# Fitting a minibinder to a GbsR/MarR family regulator

This site poses a problem of mixed chemistry. Its helices present leucine, methionine and phenylalanine side chains interspersed with charged ones, so a binder has to cover an oily surface while accommodating the polar groups around it. The target is a GbsR/MarR family transcriptional regulator from Marivivens, possibly one domain of it.

Target sequence: MSKDKAQLRASFIELMAKSAERKGHTPISGRITGLLLFDGQPYSFSELATELGVSRGSISSNTRHLIEHGMIQRVEREGDRQDYFEISHSALQSMLGSLSEEMDRTASEVEHIIEALDGDDSGTRERLRGCAVFHRSVSEGIAHTLSRIREFNLLGCKKSD

Starting design, a three-helix minibinder of 79 residues: MSENAKFLYELAEVTEDGDMKRIIYSLANFQAYFSDVLSSASSSDDDDDDVVDDLIDDIGYVFPFLAAYLLLIKKKKNN

Predicted complex (target, then binder):
Amino acid sequence: MSKDKAQLRASFIELMAKSAERKGHTPISGRITGLLLFDGQPYSFSELATELGVSRGSISSNTRHLIEHGMIQRVEREGDRQDYFEISHSALQSMLGSLSEEMDRTASEVEHIIEALDGDDSGTRERLRGCAVFHRSVSEGIAHTLSRIREFNLLGCKKSD
Amino acid sequence: MSENAKFLYELAEVTEDGDMKRIIYSLANFQAYFSDVLSSASSSDDDDDDVVDDLIDDIGYVFPFLAAYLLLIKKKKNN
Repeated sequence: MSKDKAQLRASFIELMAKSAERKGHTPISGRITGLLLFDGQPYSFSELATELGVSRGSISSNTRHLIEHGMIQRVEREGDRQDYFEISHSALQSMLGSLSEEMDRTASEVEHIIEALDGDDSGTRERLRGCAVFHRSVSEGIAHTLSRIREFNLLGCKKSD
Repeated sequence: MSENAKFLYELAEVTEDGDMKRIIYSLANFQAYFSDVLSSASSSDDDDDDVVDDLIDDIGYVFPFLAAYLLLIKKKKNN
């Protein structure tokens, strides 16, 4: 791997750690996601622990969490008894669903701020109202898009086989 | 320029597939434009800054994720 690509890999892993923290998840869960996304290959328990410099217990708890949220999945490997993990076929849908929920929550928070404003702050009120409408509109658009993707099974939806 | 946009530009520079390179540059440009527009909107002296920061955070990480995911799908189709 070139030194430029190695730096990008490290940067991406840390961006995903920050994203996970914003969503109330552990930074390690974000790093696992980032590593698997960037490298585009399955990793075993032992490889994840080594690559990220964390304990096997930490890998165990974080991979369980990521599987529950539809971000990663187990992969079977011929002749190897270790569990391997890769990015889930539904990872994009799971990420978009999380984003939709966050934007809807932010819209509600902005609406609460608007209600707390003094009466003569009409310029700020209108800008914040626009922000809330934007967030809620994007949230609803994402939710609609996810519904269409699941209906047509385009990107590996959550449906059973 | 945001950390996310900087990552995307650098990723596009090292991406060899011409179509993927163009897509990643487009994501980088959109991320940079989005961040610039929202930062300019927050120049007022009120609570707009907290709202804009939340919007940037809510959306900002989607673009690096999407770029990496698209590269992953492309790699799998080539296999």

All structures and binding effects here are computed predictions, and none has been measured. Replacements are always made in the binder, on the best design so far, which is also the basis of each comparison.

## Candidate 1

Should tryptophan in place of Asp54, arginine in place of Asp58 and methionine in place of Phe65 be adopted, the target is predicted to be held far more weakly. No reliable pose emerges. Both aspartates originally form salt bridges with target Arg22, while Phe65 lies among target Met16, Leu37, Met71, Ala91, Leu92 and Met95. Charge pairing and nonpolar packing change together, so either could be responsible.

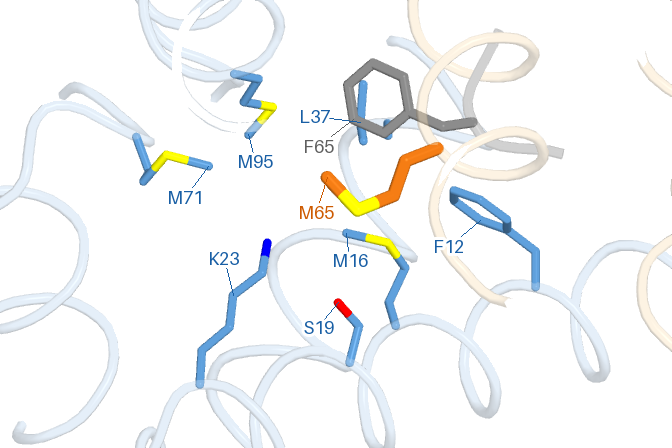
Methionine in place of Phe65 near target Met16, Leu37 and Met95, with the old side chain gray, the new one orange and target residues blue. Dashes in these pictures mark polar contacts in a single prediction; the text goes by what most predictions agree on, which may be fewer bonds.

## Candidate 2

Next come lysine in place of Glu3 and glutamine in place of Asp46. Predicted outcome: loss of affinity. Glu3 pairs with target Lys18, whereas lysine sets like charges side by side. Asp46 bonds to target Thr124 and Arg127, but glutamine finds no lasting partner. Losing these salt bridges plausibly explains the decline.

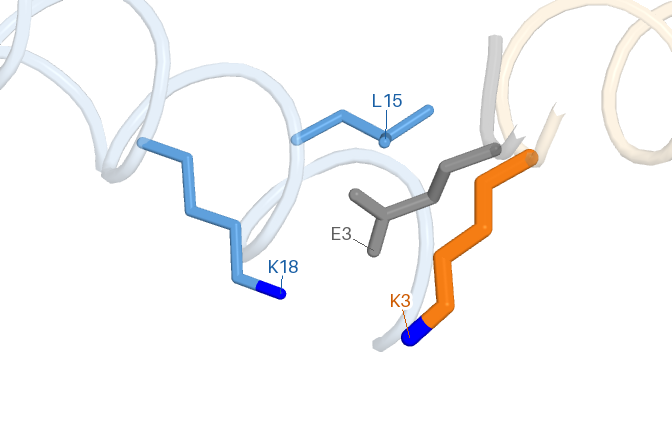
Lysine in place of Glu3, with target Leu15 and Lys18.

## Candidate 3

Introducing tyrosine in place of Phe7 and leucine in place of Phe65 severely compromises predicted affinity, leaving the pose uncertain. Phe7 normally rests against target Leu8, Phe12, Leu15 and Phe38. A hydroxyl may be unwelcome there, and leucine may underfill the space around position 65.

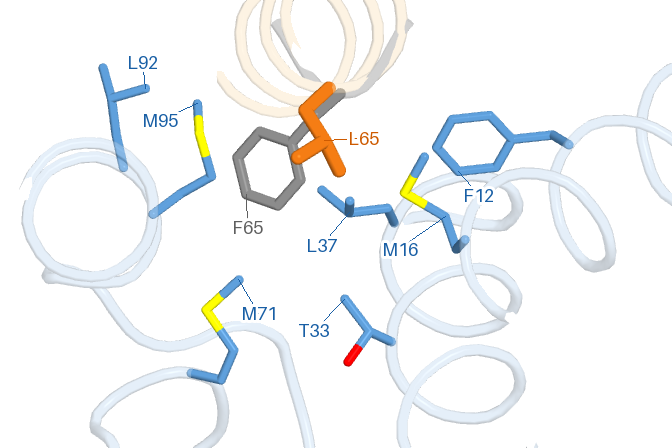
Leucine in place of Phe65, laid onto the earlier pose, with target Met16, Leu37 and Met95.

## Candidate 4

The variant with phenylalanine in place of Leu55, phenylalanine in place of Tyr61 and methionine in place of Phe65 is a much weaker binder in the model. Leu55 originally meets target His135, and Tyr61 covers target Leu15, Lys18 and Ser19. Without a dependable new pose the cause stays open, although Phe65 is again missing.

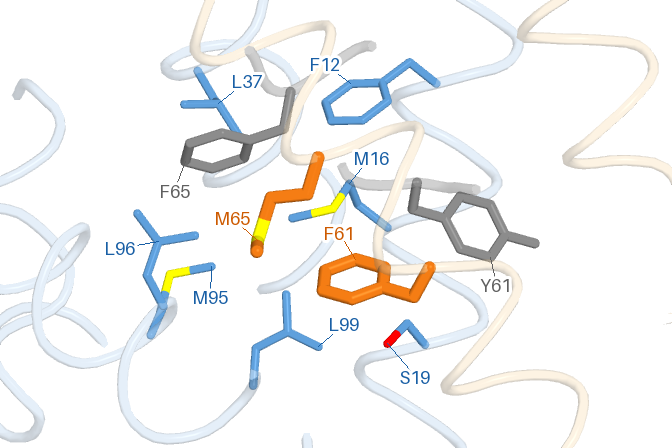
Methionine in place of Phe65 and phenylalanine in place of Tyr61, with target Met16, Ser19 and Met95.

## Candidate 5

For leucine in place of Phe7, tyrosine in place of Asp58 and tyrosine in place of Ala68, the computed binding call is greatly weakened. The binder has no convincing placement. It gives up the ring at position 7 and a charge facing target Arg22, and it may be crowded where alanine sat against target Phe12.

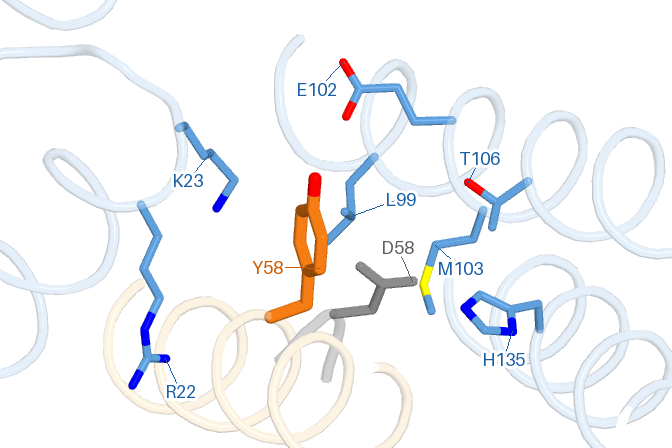
Tyrosine in place of Asp58, with target Arg22, Glu102 and Thr106.

## Candidate 6

With isoleucine in place of Leu55 and methionine in place of Phe65, the target is expected to be held far more weakly. Again the pose is unresolved. Flexible methionine may substitute poorly for a broad, rigid ring, though branching near the backbone at position 55, beside target His135, could also contribute.

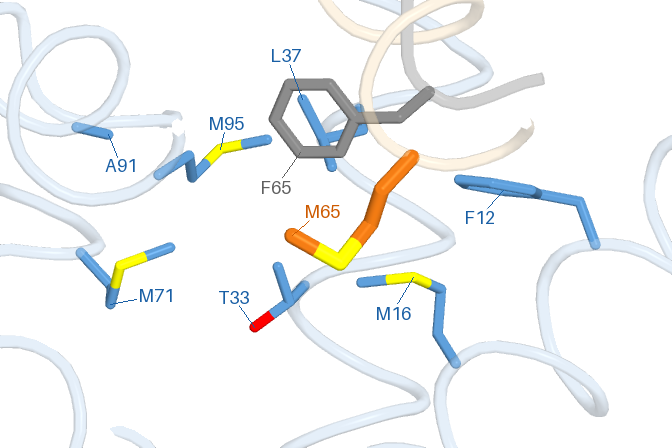
Methionine in place of Phe65, with target Met16, Leu37, Met71 and Met95.

## Candidate 7

This candidate carries lysine in place of Glu10, glutamine in place of Tyr61 and tyrosine in place of Val62. Predicted outcome: a large loss of affinity. The binder shifts, and Lys10 only grazes target Leu8. Position 61 leaves target Leu15, Lys18 and Ser19, position 62 leaves target Met95 and Leu99, and binder Ile59 also loses its packing. The third helix seems to have slipped from its nonpolar seat.

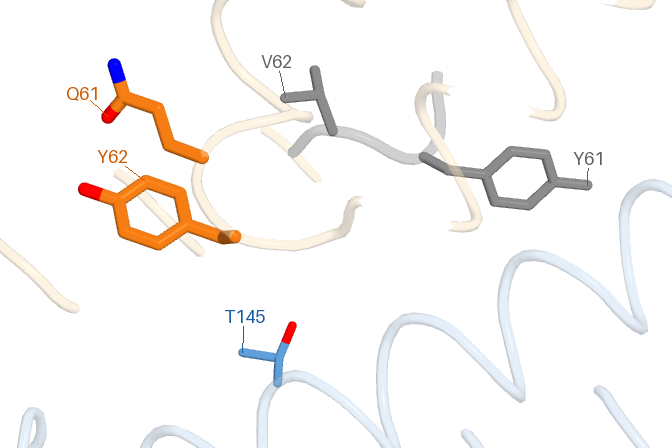
Glutamine in place of Tyr61 and tyrosine in place of Val62, with the old binder laid onto the new pose and target Thr145 drawn.

## Candidate 8

Putting arginine in place of Glu10 and lysine in place of Asp46 compromises predicted affinity. Arg10 keeps the contact with target Leu8 and adds a hydrogen bond to target Gln7. However, Lys46 abandons target Thr124 and Arg127, and binder Glu3 loses its salt bridge. The new bond apparently cannot offset these losses.

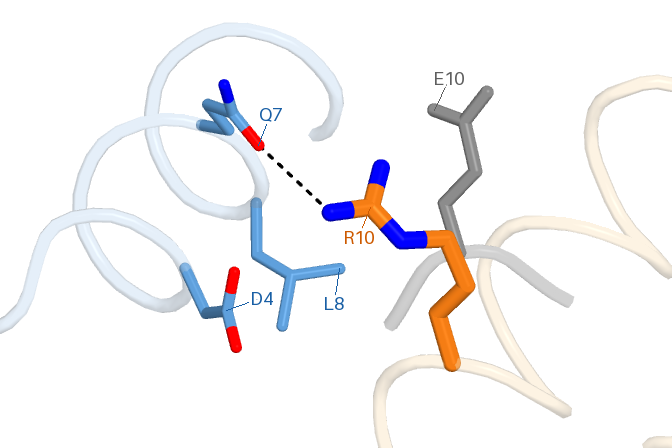
Arginine in place of Glu10, with target Asp4, Gln7 and Leu8.

## Candidate 9

The variant with phenylalanine in place of Leu11 and tyrosine in place of Asp58 is predicted to be a much weaker binder. Phe11 settles against target Phe38, which leucine only brushed. Tyr58 contacts target Lys23, Leu99 and Glu102 but forfeits the bonds to Arg22 and Thr106. Added packing seems a poor exchange for those polar interactions.

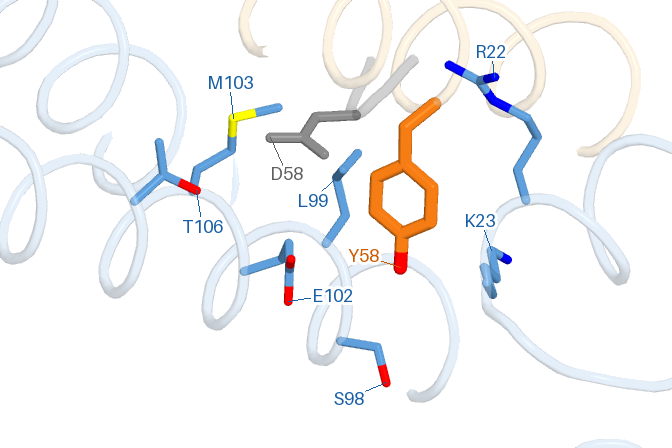
Tyrosine in place of Asp58, with target Arg22, Lys23, Leu99 and Glu102.

## Candidate 10

For lysine in place of Asp57 and valine in place of Ala68, the computed binding call is about unchanged. Lys57 still touches target Arg22, without the salt bridge. Valine extends alanine's contact with target Phe12 to Leu37 and Phe38. The pose shifts, adding packing near target Gly130 and Val138 while shedding some at Met95 and Leu99, so gains and losses may cancel. Neither replacement is kept.

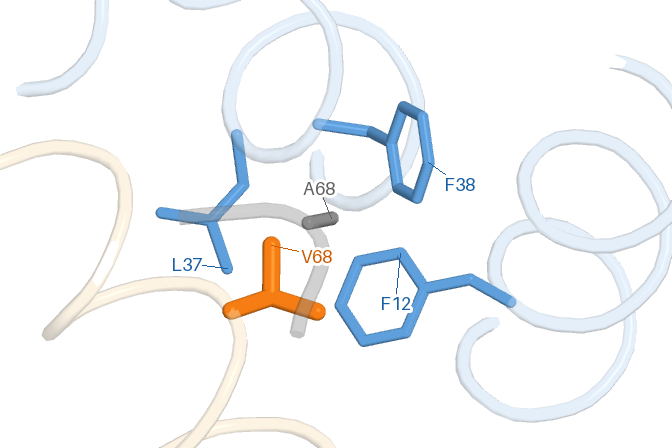
Valine in place of Ala68, with target Phe12, Leu37 and Phe38.

## Candidate 11

Should isoleucine in place of Val51 and alanine in place of Pro64 be adopted, the target is predicted to be held more tightly. The contacts do not explain this: position 51 keeps target Cys131 but loses Leu128, and position 64 keeps target Phe12 but loses Leu15. Alanine restores a backbone NH and may steady the third helix, though its effect is not isolated. Both replacements enter the best design so far.

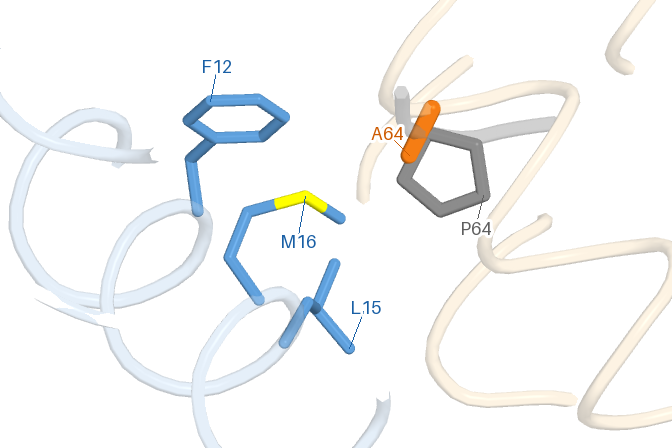
Alanine in place of Pro64, with target Phe12, Leu15 and Met16.

## Candidate 12

The replacements are glutamate in place of Asp58, methionine in place of Val62 and proline in place of Lys75. Predicted outcome: loss of affinity. Glu58 preserves the salt bridge to target Arg22 and remains near like-charged Glu102. Met62 trades target Met95 for Leu96. Pro75 loses lysine's hydrogen bond to the backbone of target Asp39 and may distort the helix end. Salt bridges gained by binder Asp46 and Asp57 do not compensate.

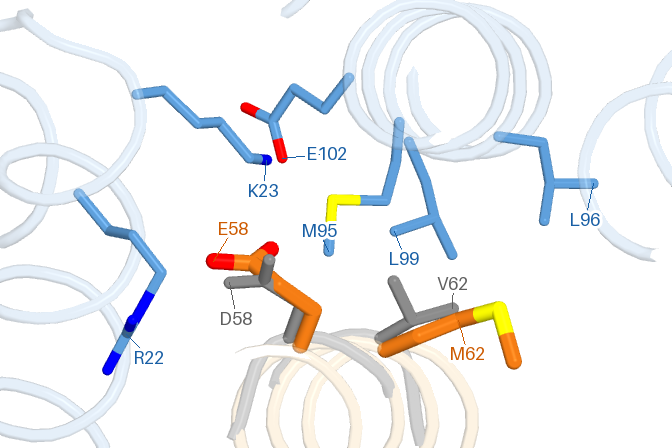
Glutamate in place of Asp58 and methionine in place of Val62, with target Arg22, Leu96 and Leu99.

## Candidate 13

Introducing asparagine in place of Glu10 and lysine in place of Asp57 leaves predicted affinity about level. Contact between position 10 and target Leu8 becomes marginal, and position 57 has no stable partner before or after. Both appear peripheral, and neither replacement is carried forward.

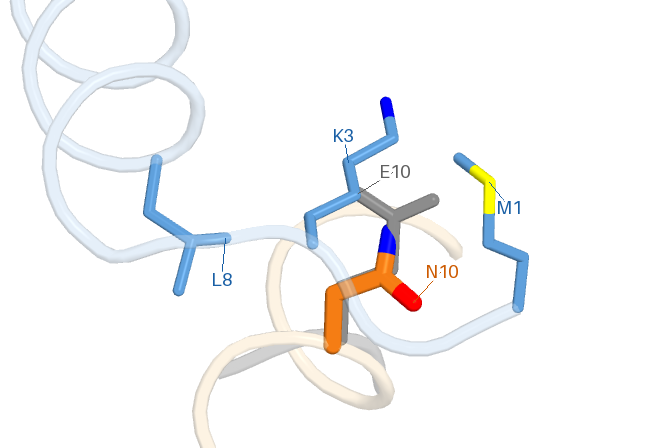
Asparagine in place of Glu10, with target Met1, Lys3 and Leu8.

## Candidate 14

The variant with methionine in place of Leu66, arginine in place of Tyr69 and phenylalanine in place of Leu72 is a far weaker binder in the model. No trustworthy pose is found. The original side chains together cover target Leu37, Gly40, Ile87 and Leu92. Placing arginine's charge on this nonpolar patch is a plausible cause, but not the only possible one.

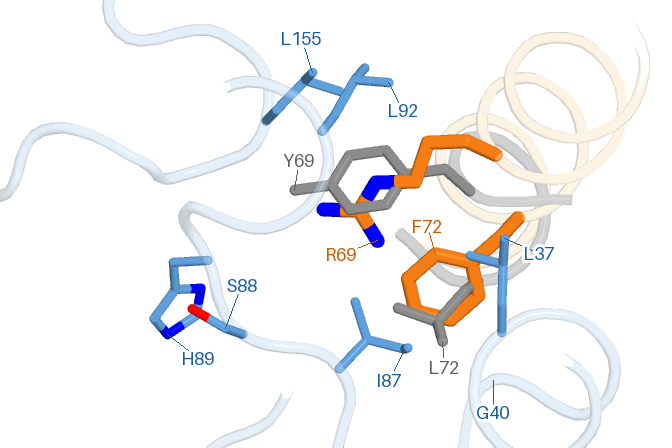
Arginine in place of Tyr69 and phenylalanine in place of Leu72, with target Leu37, Ile87 and Leu92.

## Candidate 15

For leucine in place of Phe34, valine in place of Leu55 and glycine in place of Ala64, the computed binding call is greatly weakened. Position 34 loses target Phe134. Position 55 keeps Phe134 but releases target Met103 and His135, and Gly64 scarcely reaches target Phe12. Packing thins at each site, and glycine may also loosen the helix.

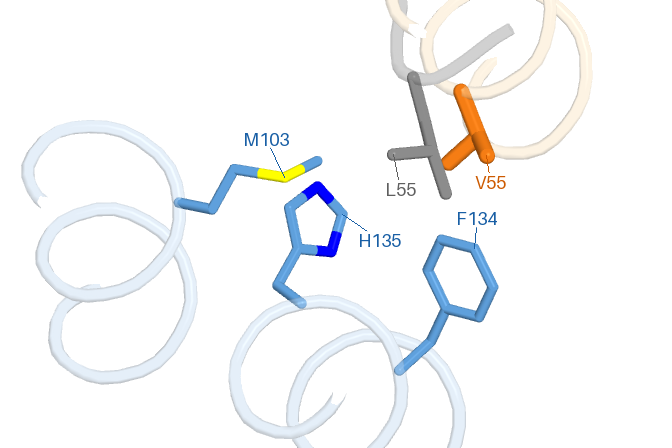
Valine in place of Leu55, with target Met103, Phe134 and His135.

## Candidate 16

With leucine in place of Ala41, serine in place of Leu55 and valine in place of Ala68, the target is expected to be held more tightly. Leu41 reaches target Gly130 and Cys131, where alanine made no lasting contact. Ser55 gives up target Met103 and Phe134 but hydrogen-bonds to His135, while binder Ile59 picks up Phe134. Val68 adds target Phe38.

These gains seem to outweigh losses elsewhere, including the salt bridge from binder Asp48 to target Arg127. The credit cannot be divided, and all three replacements join the best design so far.

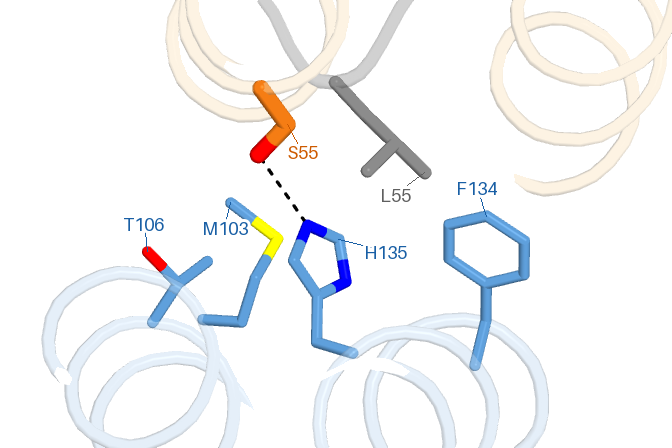
Serine in place of Leu55, with target Met103, Phe134 and His135.

## Candidate 17

Here the binder has alanine in place of Ser42 and asparagine in place of Asp54. Predicted outcome: essentially no change in affinity. Position 42 only skims target Arg127 either way. Asn54 stays against target Arg22 without a salt bridge, suggesting that this charge is dispensable while binder Asp58 remains. Neither replacement is retained.

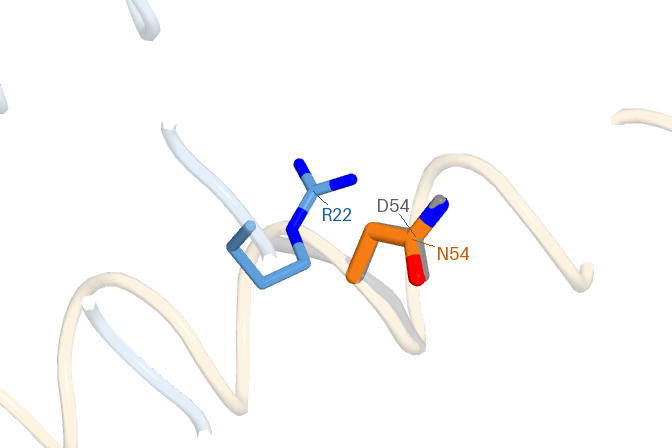
Asparagine in place of Asp54, with target Arg22.

## Candidate 18

Combining aspartate in place of Glu13, leucine in place of Val37 and glutamine in place of Leu72 leaves predicted affinity much as it was. Position 13 stays off the target, and position 37 stays on target Phe134. Gln72 keeps target Gly40 and adds hydrogen bonds to the backbone of target Leu37 and Phe38, perhaps only repaying the cost of shedding water. The set is not kept.

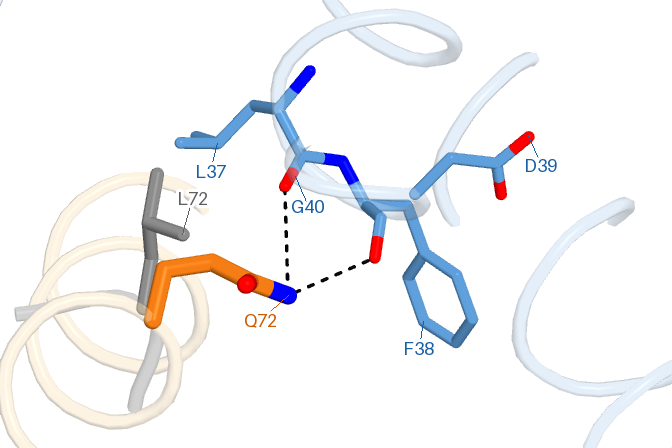
Glutamine in place of Leu72, with target Leu37, Phe38 and Gly40.

## Candidate 19

The variant with phenylalanine in place of Asp58 and proline in place of Phe65 is predicted to be a much weaker binder. Phe58 lies against target Glu102 and cannot form the salt bridge to Arg22. Pro65 touches target Phe12, Met16 and Met95 but no longer reaches Leu37, Met71, Ala91 or Leu92. Binder Leu38 and Leu41 also lose contacts, suggesting that the disturbance spreads to the second helix.

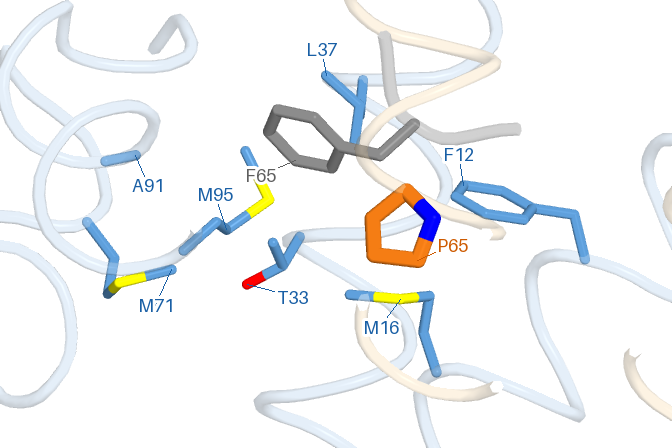
Proline in place of Phe65, with target Met16, Leu37, Met71 and Met95.

## The resulting design

Candidate 16 is the best overall, with a confidently modelled interface and far better predicted binding than the start. It carries leucine in place of Ala41, isoleucine in place of Val51, serine in place of Leu55, alanine in place of Pro64 and valine in place of Ala68.

Final sequence: MSENAKFLYELAEVTEDGDMKRIIYSLANFQAYFSDVLSSLSSSDDDDDDIVDDSIDDIGYVFAFLAVYLLLIKKKKNN

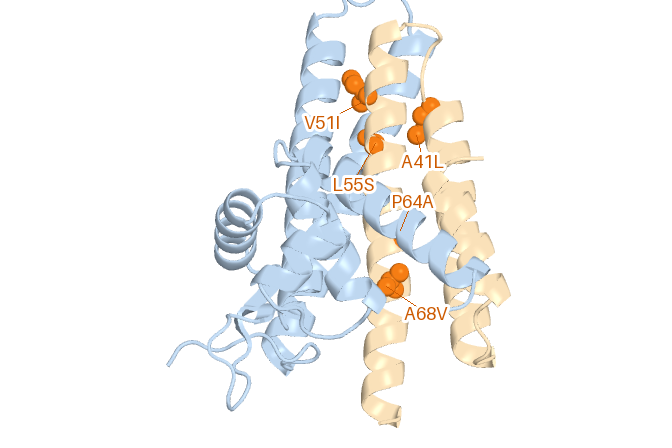
The final complex, with the target pale blue, the binder pale orange and side chains that differ from the start as orange spheres.

## What this target wants

The predictions favor a largely nonpolar third helix centred on binder Phe65, whose ring sits among target Met16, Leu37, Met71 and Met95. Every candidate lacking that ring fares far worse, although it is never replaced alone. Around it they favor aromatics at binder positions 7, 61 and 69, compact aliphatic residues at 59 and 62, and alanine at 64 with valine at 68 against target Phe12. On the second helix, Phe34 and Leu41 cover target Phe134, Gly130 and Cys131.

Among polar contacts, the predictions favor binder Asp58 facing target Arg22, Glu3 facing target Lys18, and a small hydrogen-bonding residue at 55 beside target His135. They also lean toward keeping Asp46, though its salt bridge is absent from the final model. Binder positions 10, 54, 57 and 72 appear to allow some polar alternatives.

With the caveat that replacements always come in groups, the predictions argue against shrinking the aromatic anchors, putting bulky rings at 58, 62 or 68, placing positive charge at 3, 46, 58 or 69, and introducing proline or glycine into the third helix.